Interviewer: The target is a RING-type E3 ubiquitin transferase: MGKKRSQKDRGYITAKEHAEEWGGFKDRSRGAPFARLPFNCCAITFTPFEDPVCTDDGIIYDIVAVVPYVRKFGRHPVKGTPLALGDLIHLNFHKNADGEYACPVTGKVFTDHTHIVAVKPTGNVYAWEAVEELNIKAKNWRDLVTEEPFTRKDIMHLQDPLNLSGRLIQEFDHVRKVGG

The starting antibody Fv is: VH: EVKLHQSGAELVNPGASVKISCKAPGYTFTNNLMEWVKQRPGHGLEWIGEIFPGLDYINYNEKFKDKATFTADTSSNTAYMQLSSLTSDDSAVYYCAKSLTRYWGQGTTVTVSS VL: DIELTQSPSSMYASLGERVTITCKASQDIKGNLNWFQQKPGKSPKTLIYHANRLKDGVPSRFSGSGSGQDYSLIISSLEFEDMGIYYCLQYLSYTGTFGGGTKLELK

Predicted complex (target, then binder):
Amino acid sequence: MGKKRSQKDRGYITAKEHAEEWGGFKDRSRGAPFARLPFNCCAITFTPFEDPVCTDDGIIYDIVAVVPYVRKFGRHPVKGTPLALGDLIHLNFHKNADGEYACPVTGKVFTDHTHIVAVKPTGNVYAWEAVEELNIKAKNWRDLVTEEPFTRKDIMHLQDPLNLSGRLIQEFDHVRKVGG
Amino acid sequence: EVKLHQSGAELVNPGASVKISCKAPGYTFTNNLMEWVKQRPGHGLEWIGEIFPGLDYINYNEKFKDKATFTADTSSNTAYMQLSSLTSDDSAVYYCAKSLTRYWGQGTTVTVSS
Amino acid sequence: DIELTQSPSSMYASLGERVTITCKASQDIKGNLNWFQQKPGKSPKTLIYHANRLKDGVPSRFSGSGSGQDYSLIISSLEFEDMGIYYCLQYLSYTGTFGGGTKLELK
């Protein structure tokens, strides 16, 4: 639940609580899965992003929503901790020929069950196994597409299917506070 | 291509007010960041401010806070900017824009008669 | 307010020439910069967002680069339809600000 409403929209997955369609994700269980934010959705609007950015903890926003939010509140919409606009990292999601988000290295199409990471200095987004095998195990600390250097601390986990922290909508700071 | 449609040109008297509309069909208005921009001949572009209806958020450039008032009608997907106490300095083309200026309306010319 | 200074204020270039237009910010804007083209009598058209991301539908001869305070718009091979005025905008600060513009004319 998330919540009430923003007032609008198509009745939503709440106007605020859920985006209609949840980024293309079909909600077949109104209780549990609609509480989980799909990987391709903004954590403020609950709609598919067009211009994705993240914080260094891997939480994804559309820049068009997070800019006004941070300007108004000065804080992380999900965590409630201080946040400045300069802390946002722009993400580069690769789309395959069918328009689906996929790893540019392995070709793996992303789903809400995929372990997805990004490299902070480049914003490039990969399936975790690409980075694990080709960067970590291979001891190759260069971005797999641009070859820019990075360190292990620069790996941001955008979605970890075994760790729902940051994906449960009812726990978002802006959801709890807007509920009033 | 996203298309923003603005209301037509206005010829108005000094001291009057004018209200410009910006309609954004084909997308959910509540989740849109809408912005307003002024352009006078020879003066380039000036950012007036922005509105995000879903956050109850309005932000005005300090220069325009006593000149411009933003409203929105989510049922018609229309944003509005009212300009008050018009003077010749307010004669300009006014644009609405969307999503951190990624999409632009066609402009509305406001002419304050001399 | 963050001030943006565009250079040059105007320039002439020949068809096929590589054109570079710069935008300098008064402080580090961390890539929070867009580029626009405006043709006479028309509204602005967005070319580049976030310093280097090409907007869909914009020809690939346009590119953006830069970081910190220094940003560039590059036209790799000038076409006739590229004439107009180019503007940058920063959106890092609370108030967005535009550069003064660069008028690009054919020789």

Where do they meet?

Designer: On the target's helical stretch from I63 to F73 and on loops carrying T45, D51, L85, G86, H90 and N92. Every structure and binding effect here is a prediction; nothing is measured. HC and LC mark the antibody's heavy and light chains, each numbered sequentially, and unmarked residues are the target's.

Interviewer: The first candidate is HC T28E/N31L with LC K30Y/Y94Q. HC T28 has no steady contact, HC N31 rests on T45, LC K30 on G86 and LC Y94 on R71. Does binding go down?

Designer: No, it is predicted to rise, making this the incumbent. The partners stay the same, so contacts don't explain the gain. Leucine may suit the methyl group of T45, but no substitution is isolated.

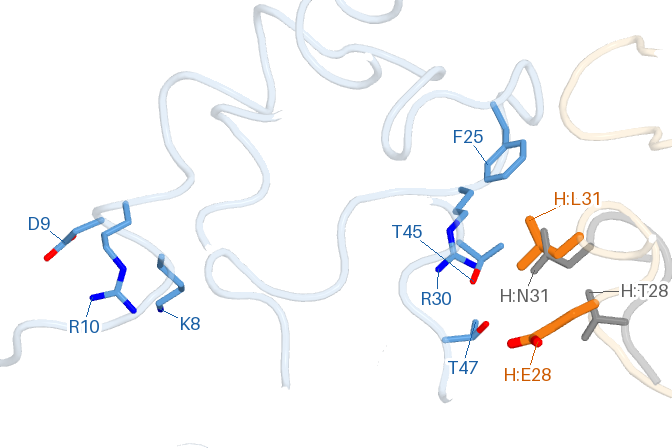
HC N31L and T28E near target T45 and T47, with old side chains gray, new ones orange and the target blue. Each close-up shows one of several predicted models, with close polar atoms joined by dashes; a bond that most other predictions lack is treated as absent in the text.

Interviewer: Next, HC T30E/F52Y with LC N32Y. HC T30 has no steady partner, HC F52 lies against A65 and P68, and LC N32 grazes I63. Is affinity expected to increase?

Designer: Yes, an increase is expected, and this becomes the incumbent. HC Y52 keeps both partners, while LC Y32 packs against L85 and hydrogen-bonds to its backbone. That added reach may outweigh the bond LC R53 loses to the L91 backbone as the pose shifts.

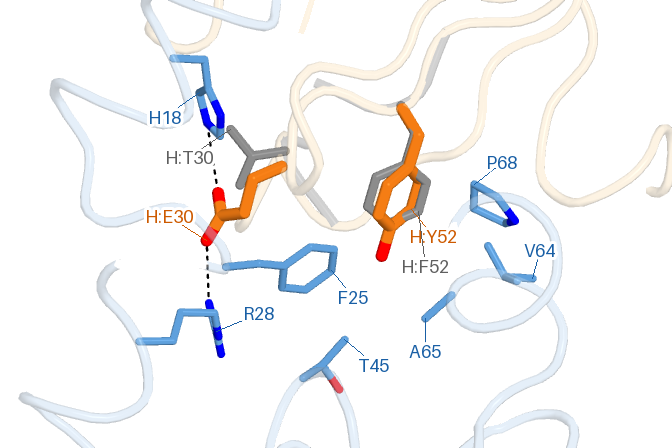
HC F52Y and T30E near target A65 and P68, with the old binder overlaid on the new pose.

Interviewer: HC P53L/L100H/R102P. HC P53 has no steady contact, HC L100 sits on I63 and V67, and HC R102 forms a salt bridge with D51. Stronger or weaker?

Designer: Weaker, by prediction. Proline loses the bridge, and histidine trades V67 for V64. The lost charge pair and a polar ring on a hydrophobic patch could both hurt.

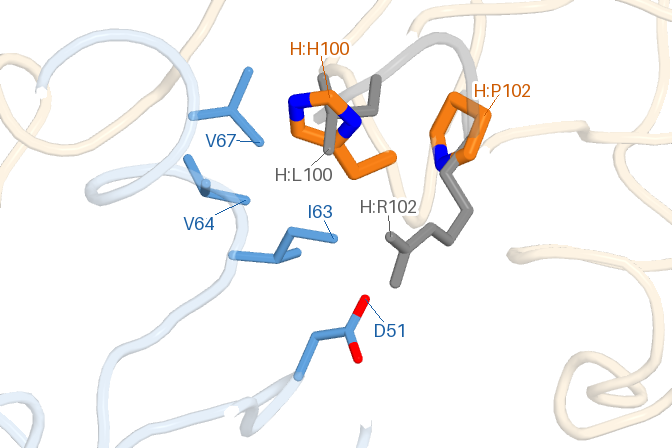
HC L100H and R102P beside target D51, I63, V64 and V67.

Interviewer: HC I51F/Y57F with LC R53T/L92D. HC I51 has no steady partner, and HC Y57 covers P68, R71 and K72. LC R53 touches H90 and hydrogen-bonds to N92; LC L92 meets L85. Does binding drop?

Designer: Yes, the predicted drop is large. HC F57 exchanges R71 for F73, LC T53 loses its partners, and LC D92 only skims R71 and L85. HC Y52 and HC L55 also leave P68, so the damage looks widespread.

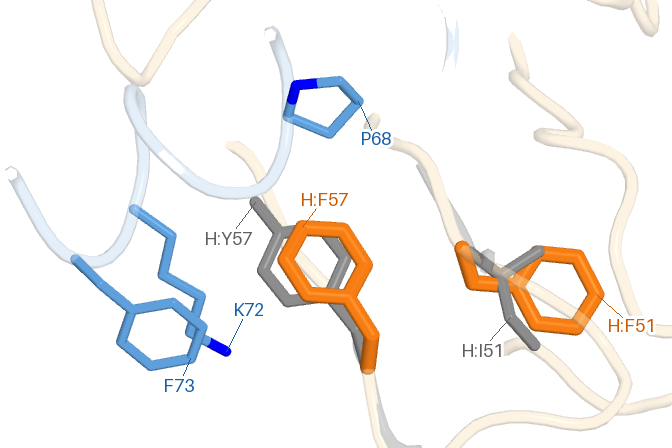
HC Y57F and I51F near target P68, K72 and F73, with the old binder overlaid on the new pose.

Interviewer: HC R102K with LC Y30K/L92Y, whose old side chains meet D51, G86 and L85 respectively. Should affinity increase?

Designer: No change is expected, so the incumbent stays. HC K102 keeps the salt bridge and LC Y92 still covers L85, though LC K30 hardly reaches G86. Preserving the charge and the nonpolar surface seems sufficient.

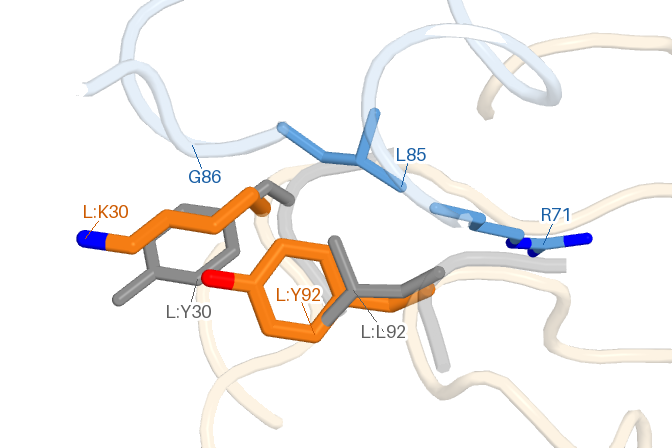
LC L92Y and Y30K beside target R71, L85 and G86.

Interviewer: HC E30P/Y57S with LC Y30M/R53K. HC E30 has no steady contact, HC Y57 spans P68, R71 and K72, LC Y30 meets G86, and LC R53 holds H90 and N92. Stronger or weaker?

Designer: Predicted weaker. Serine only brushes K72, methionine only brushes G86, and lysine keeps H90 but drops N92. Serine is probably too small to replace a ring lying across the helix.

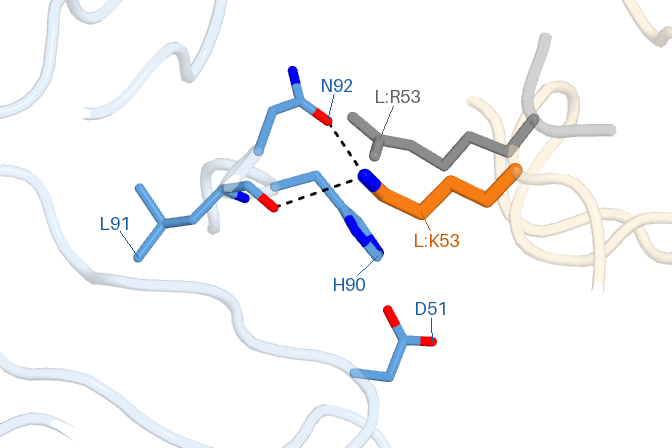
LC R53K near target H90, L91 and N92.

Interviewer: HC P53H/L55Y/D56K/R102N. HC P53 has no steady partner, HC L55 packs against P68 and Y69 with a backbone bond to K72, HC D56 grazes K72, and HC R102 pairs with D51. Does binding fall?

Designer: Yes, sharply in the model. HC Y55 keeps Y69 and reaches F73, H174 and V178, but gives up P68 and K72. The D51 bridge goes too. The new contacts apparently cannot repay those losses.

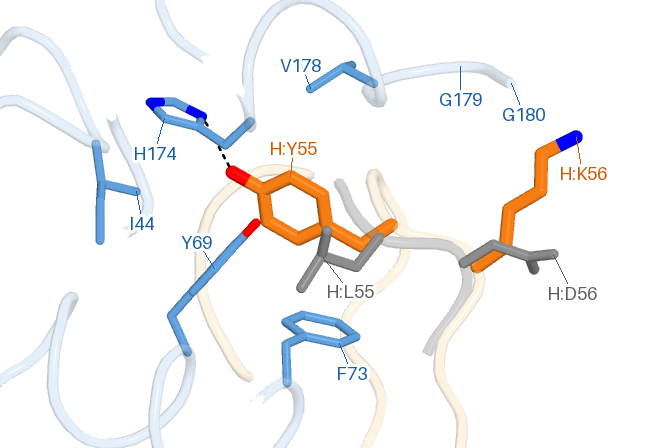
HC L55Y and D56K near target Y69, F73, H174 and V178, with the old binder overlaid on the new pose.

Interviewer: LC Y91R/S93E/Q94W. LC Y91 and LC S93 bond to R71 through their backbones, and LC Q94 grazes it. Is an increase expected?

Designer: No, a large decrease is expected. The model cannot place this candidate reliably, so its contacts are unknown. An arginine beside R71 might repel it or distort the loop, but that is conjecture.

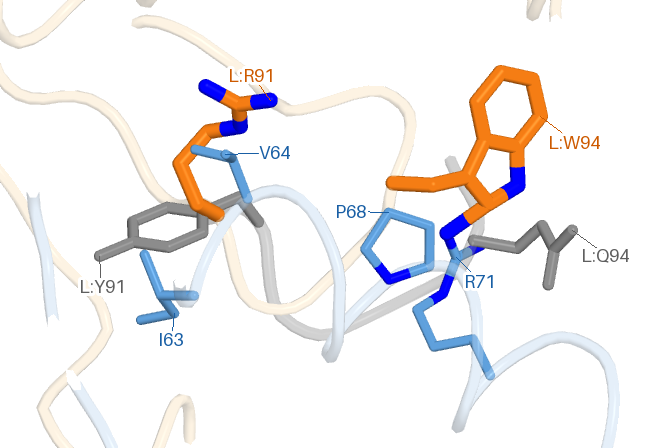
LC Y91R and Q94W with target I63, V64, P68 and R71.

Interviewer: HC G54A/Y57Q with LC L92Y. HC G54 has no steady contact, HC Y57 covers P68, R71 and K72, and LC L92 meets L85. Stronger or weaker?

Designer: The prediction is weaker. Alanine reaches F25, and glutamine bonds to the P68 backbone but loses R71. LC L92Y appeared in a level candidate, so suspicion falls on losing the HC ring or the flexible glycine.

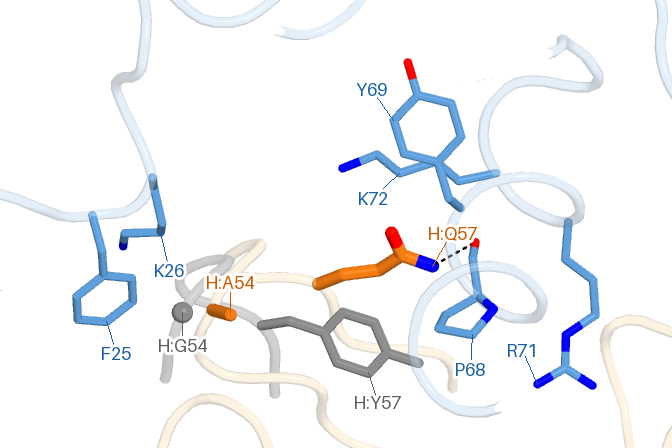
HC Y57Q and G54A near target F25, P68, R71 and K72.

Interviewer: HC F29Y/Y52I/G54H with LC Y30D. HC F29 and HC G54 have no steady partners, HC Y52 lies on A65 and P68, and LC Y30 on G86. Does binding go down?

Designer: Yes, it is predicted to fall a long way. LC D30 keeps G86, but isoleucine loses A65, HC L55 leaves P68 and Y69, and HC L31 leaves T45. Removing the ring or crowding the glycine position may unseat the loop.

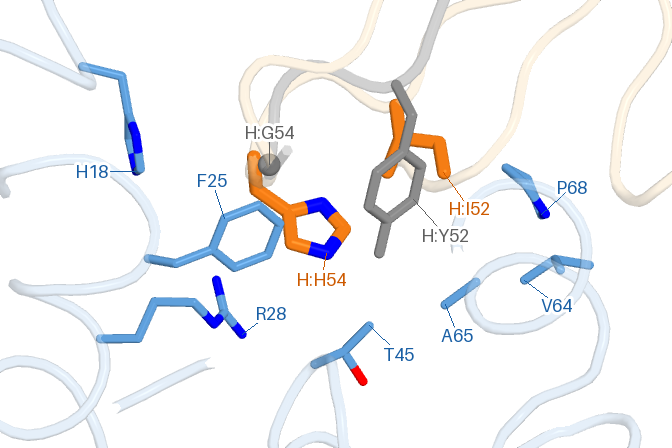
HC Y52I and G54H near target H18, T45, A65 and P68.

Interviewer: HC L31Q/P53F with LC Y32D. HC L31 rests on T45, HC P53 has no steady contact, and LC Y32 grips L85. Should affinity rise?

Designer: No, a decrease is expected. Glutamine moves to V64, and aspartate only skims L85 and H90. It is probably too short and polar to reproduce the tyrosine's packing and hydrogen bond.

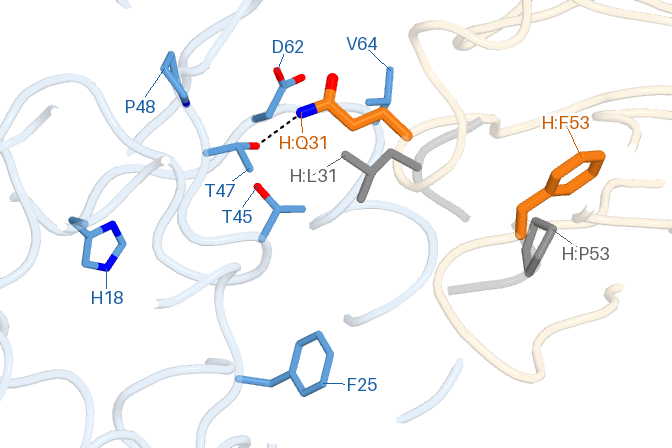
HC L31Q and P53F near target T45 and V64.

Interviewer: HC D56G/S99N/L100I. HC D56 grazes K72, HC S99 grazes V64, and HC L100 sits on I63 and V67. Stronger or weaker?

Designer: Neither; they are predicted about equal, and the incumbent stays. Asparagine settles against V64, and isoleucine keeps both partners, as might be expected of a similar aliphatic side chain.

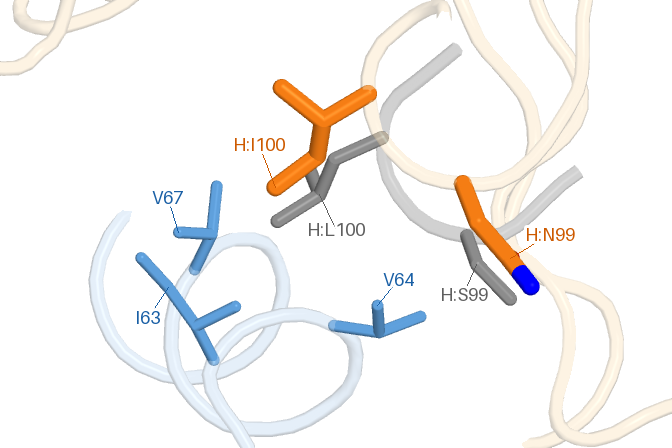
HC L100I and S99N beside target I63, V64 and V67.

Interviewer: HC N32S/Y52F with LC Y30K. HC N32 has no steady partner, HC Y52 meets A65 and P68, and LC Y30 meets G86. Does binding decline?

Designer: No, predicted binding stays level, and those contacts survive. With two earlier substitutions undone, neither the HC Y52 hydroxyl nor the LC Y30 ring looks essential.

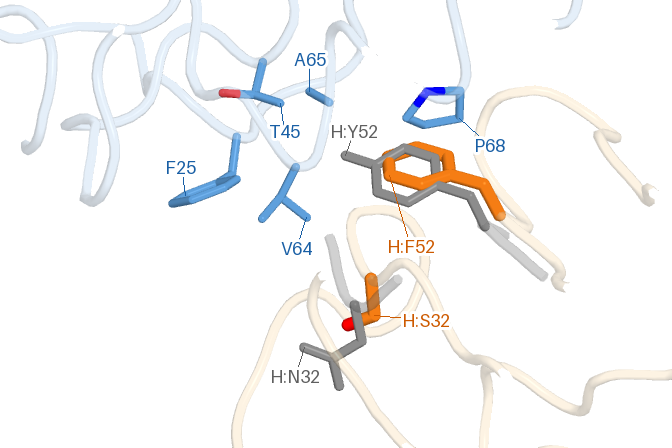
HC Y52F and N32S near target A65 and P68.

Interviewer: HC L33I/P53M with LC S93Q/Q94W. HC L33 touches P68, HC P53 has no steady contact, LC S93 bonds to R71 by its backbone, and LC Q94 grazes R71. Is a gain expected?

Designer: No, a loss is expected. The contacts persist and tryptophan packs against R71, so they don't explain it. Every candidate replacing HC P53 has fared worse, hinting that proline shapes the loop, though it never changes alone.

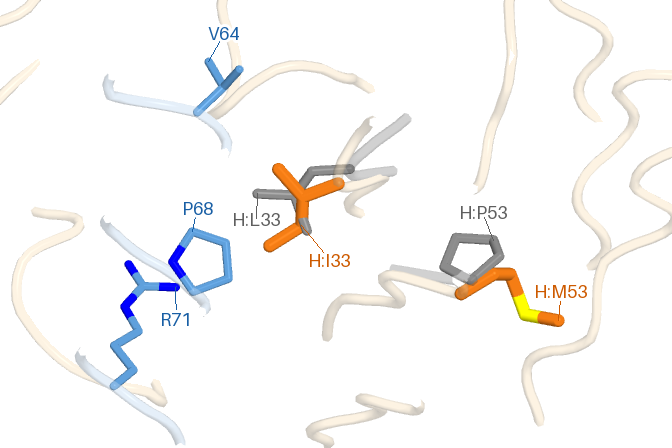
HC L33I and P53M near target V64, P68 and R71, with the old binder overlaid on the new pose.

Interviewer: HC L31N/G54Q/Y57Q/R102V. HC L31 meets T45, HC G54 has no steady partner, HC Y57 spans P68, R71 and K72, and HC R102 pairs with D51. Stronger or weaker?

Designer: Much weaker, as modelled. Valine loses the bridge, the other three make only glancing contacts, and HC Y52 and HC L55 leave P68. Several supports seem to fail together.

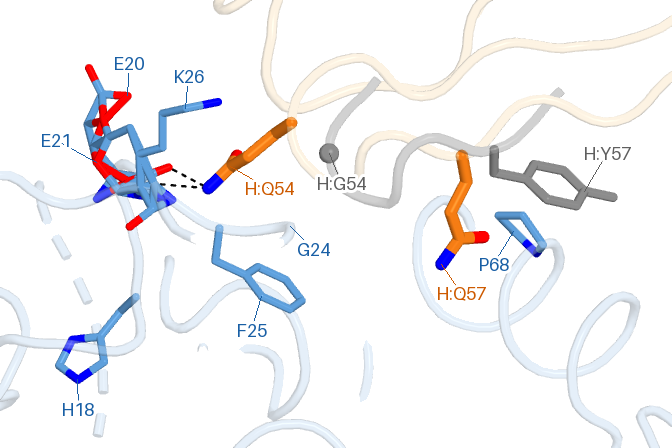
HC Y57Q and G54Q near target F25, K26 and P68.

Interviewer: HC L33M with LC Y32P/R53Y. HC L33 touches P68, LC Y32 grips L85, and LC R53 holds H90 and N92. Does binding go down?

Designer: Yes, a steep fall is predicted. Methionine keeps P68, but proline loses L85, and tyrosine keeps only H90. Losing both LC hydrogen bonds may loosen the whole fit, since HC contacts with T45 and A65 also go.

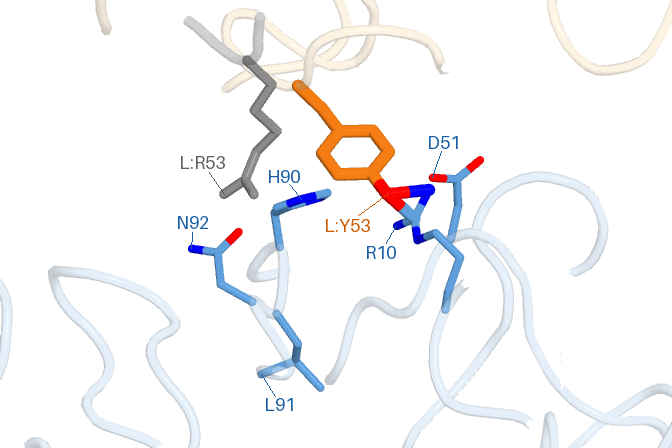
LC R53Y near target H90, L91 and N92.

Interviewer: HC D56V with LC R53T/Y91I/L92D. HC D56 grazes K72, LC R53 holds H90 and N92, LC Y91 bonds to R71 by its backbone, and LC L92 meets L85. Is affinity expected to increase?

Designer: No, a large decrease is expected. Valine gains H18 and a backbone bond to K72, and isoleucine keeps the R71 bond. But threonine bonds only to H90, and aspartate hardly reaches L85, probably a poor neighbor for a charge.

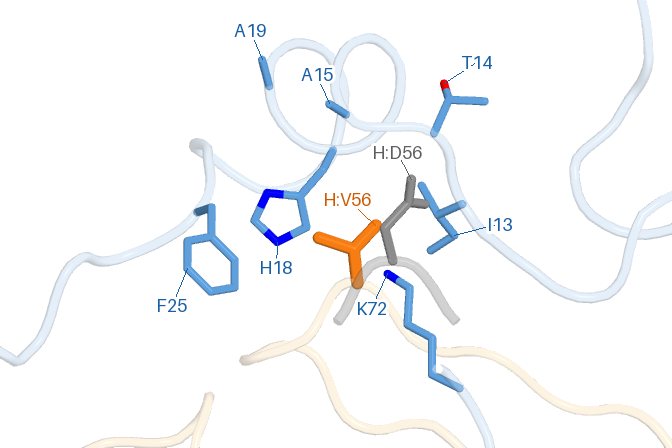
HC D56V near target H18 and K72.

Interviewer: Which design comes out best?

Designer: The second candidate, carrying HC T28E/T30E/N31L/F52Y and LC K30Y/N32Y/Y94Q. It has a confidently modelled interface and is predicted to bind far better than the start: VH: EVKLHQSGAELVNPGASVKISCKAPGYEFELNLMEWVKQRPGHGLEWIGEIYPGLDYINYNEKFKDKATFTADTSSNTAYMQLSSLTSDDSAVYYCAKSLTRYWGQGTTVTVSS VL: DIELTQSPSSMYASLGERVTITCKASQDIYGYLNWFQQKPGKSPKTLIYHANRLKDGVPSRFSGSGSGQDYSLIISSLEFEDMGIYYCLQYLSQTGTFGGGTKLELK

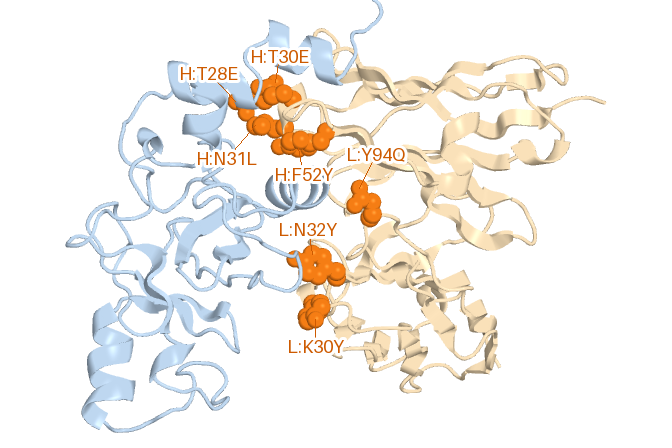
The final complex, target pale blue and binder pale orange, with side chains that differ from the start as orange spheres.

Interviewer: What does this target want from a binder?

Designer: The predictions favor nonpolar cover on the helix: an aromatic ring at HC 52, tyrosine at HC 57 and leucines at HC 33 and 55 around P68, with leucine or isoleucine at HC 100 on I63 and V67. R71 is held by a salt bridge from HC E50 and the backbones of LC 91 and 93. On the loops, they favor HC L31 at T45, arginine or lysine at HC 102 for D51, LC Y32 and leucine or tyrosine at LC 92 for L85, and LC R53 for H90 and N92.

They disfavor acids beside L85, losing the charge at HC 102, and replacing HC P53, HC G54 or HC Y57. Because substitutions always come in groups, each of those preferences is an inference.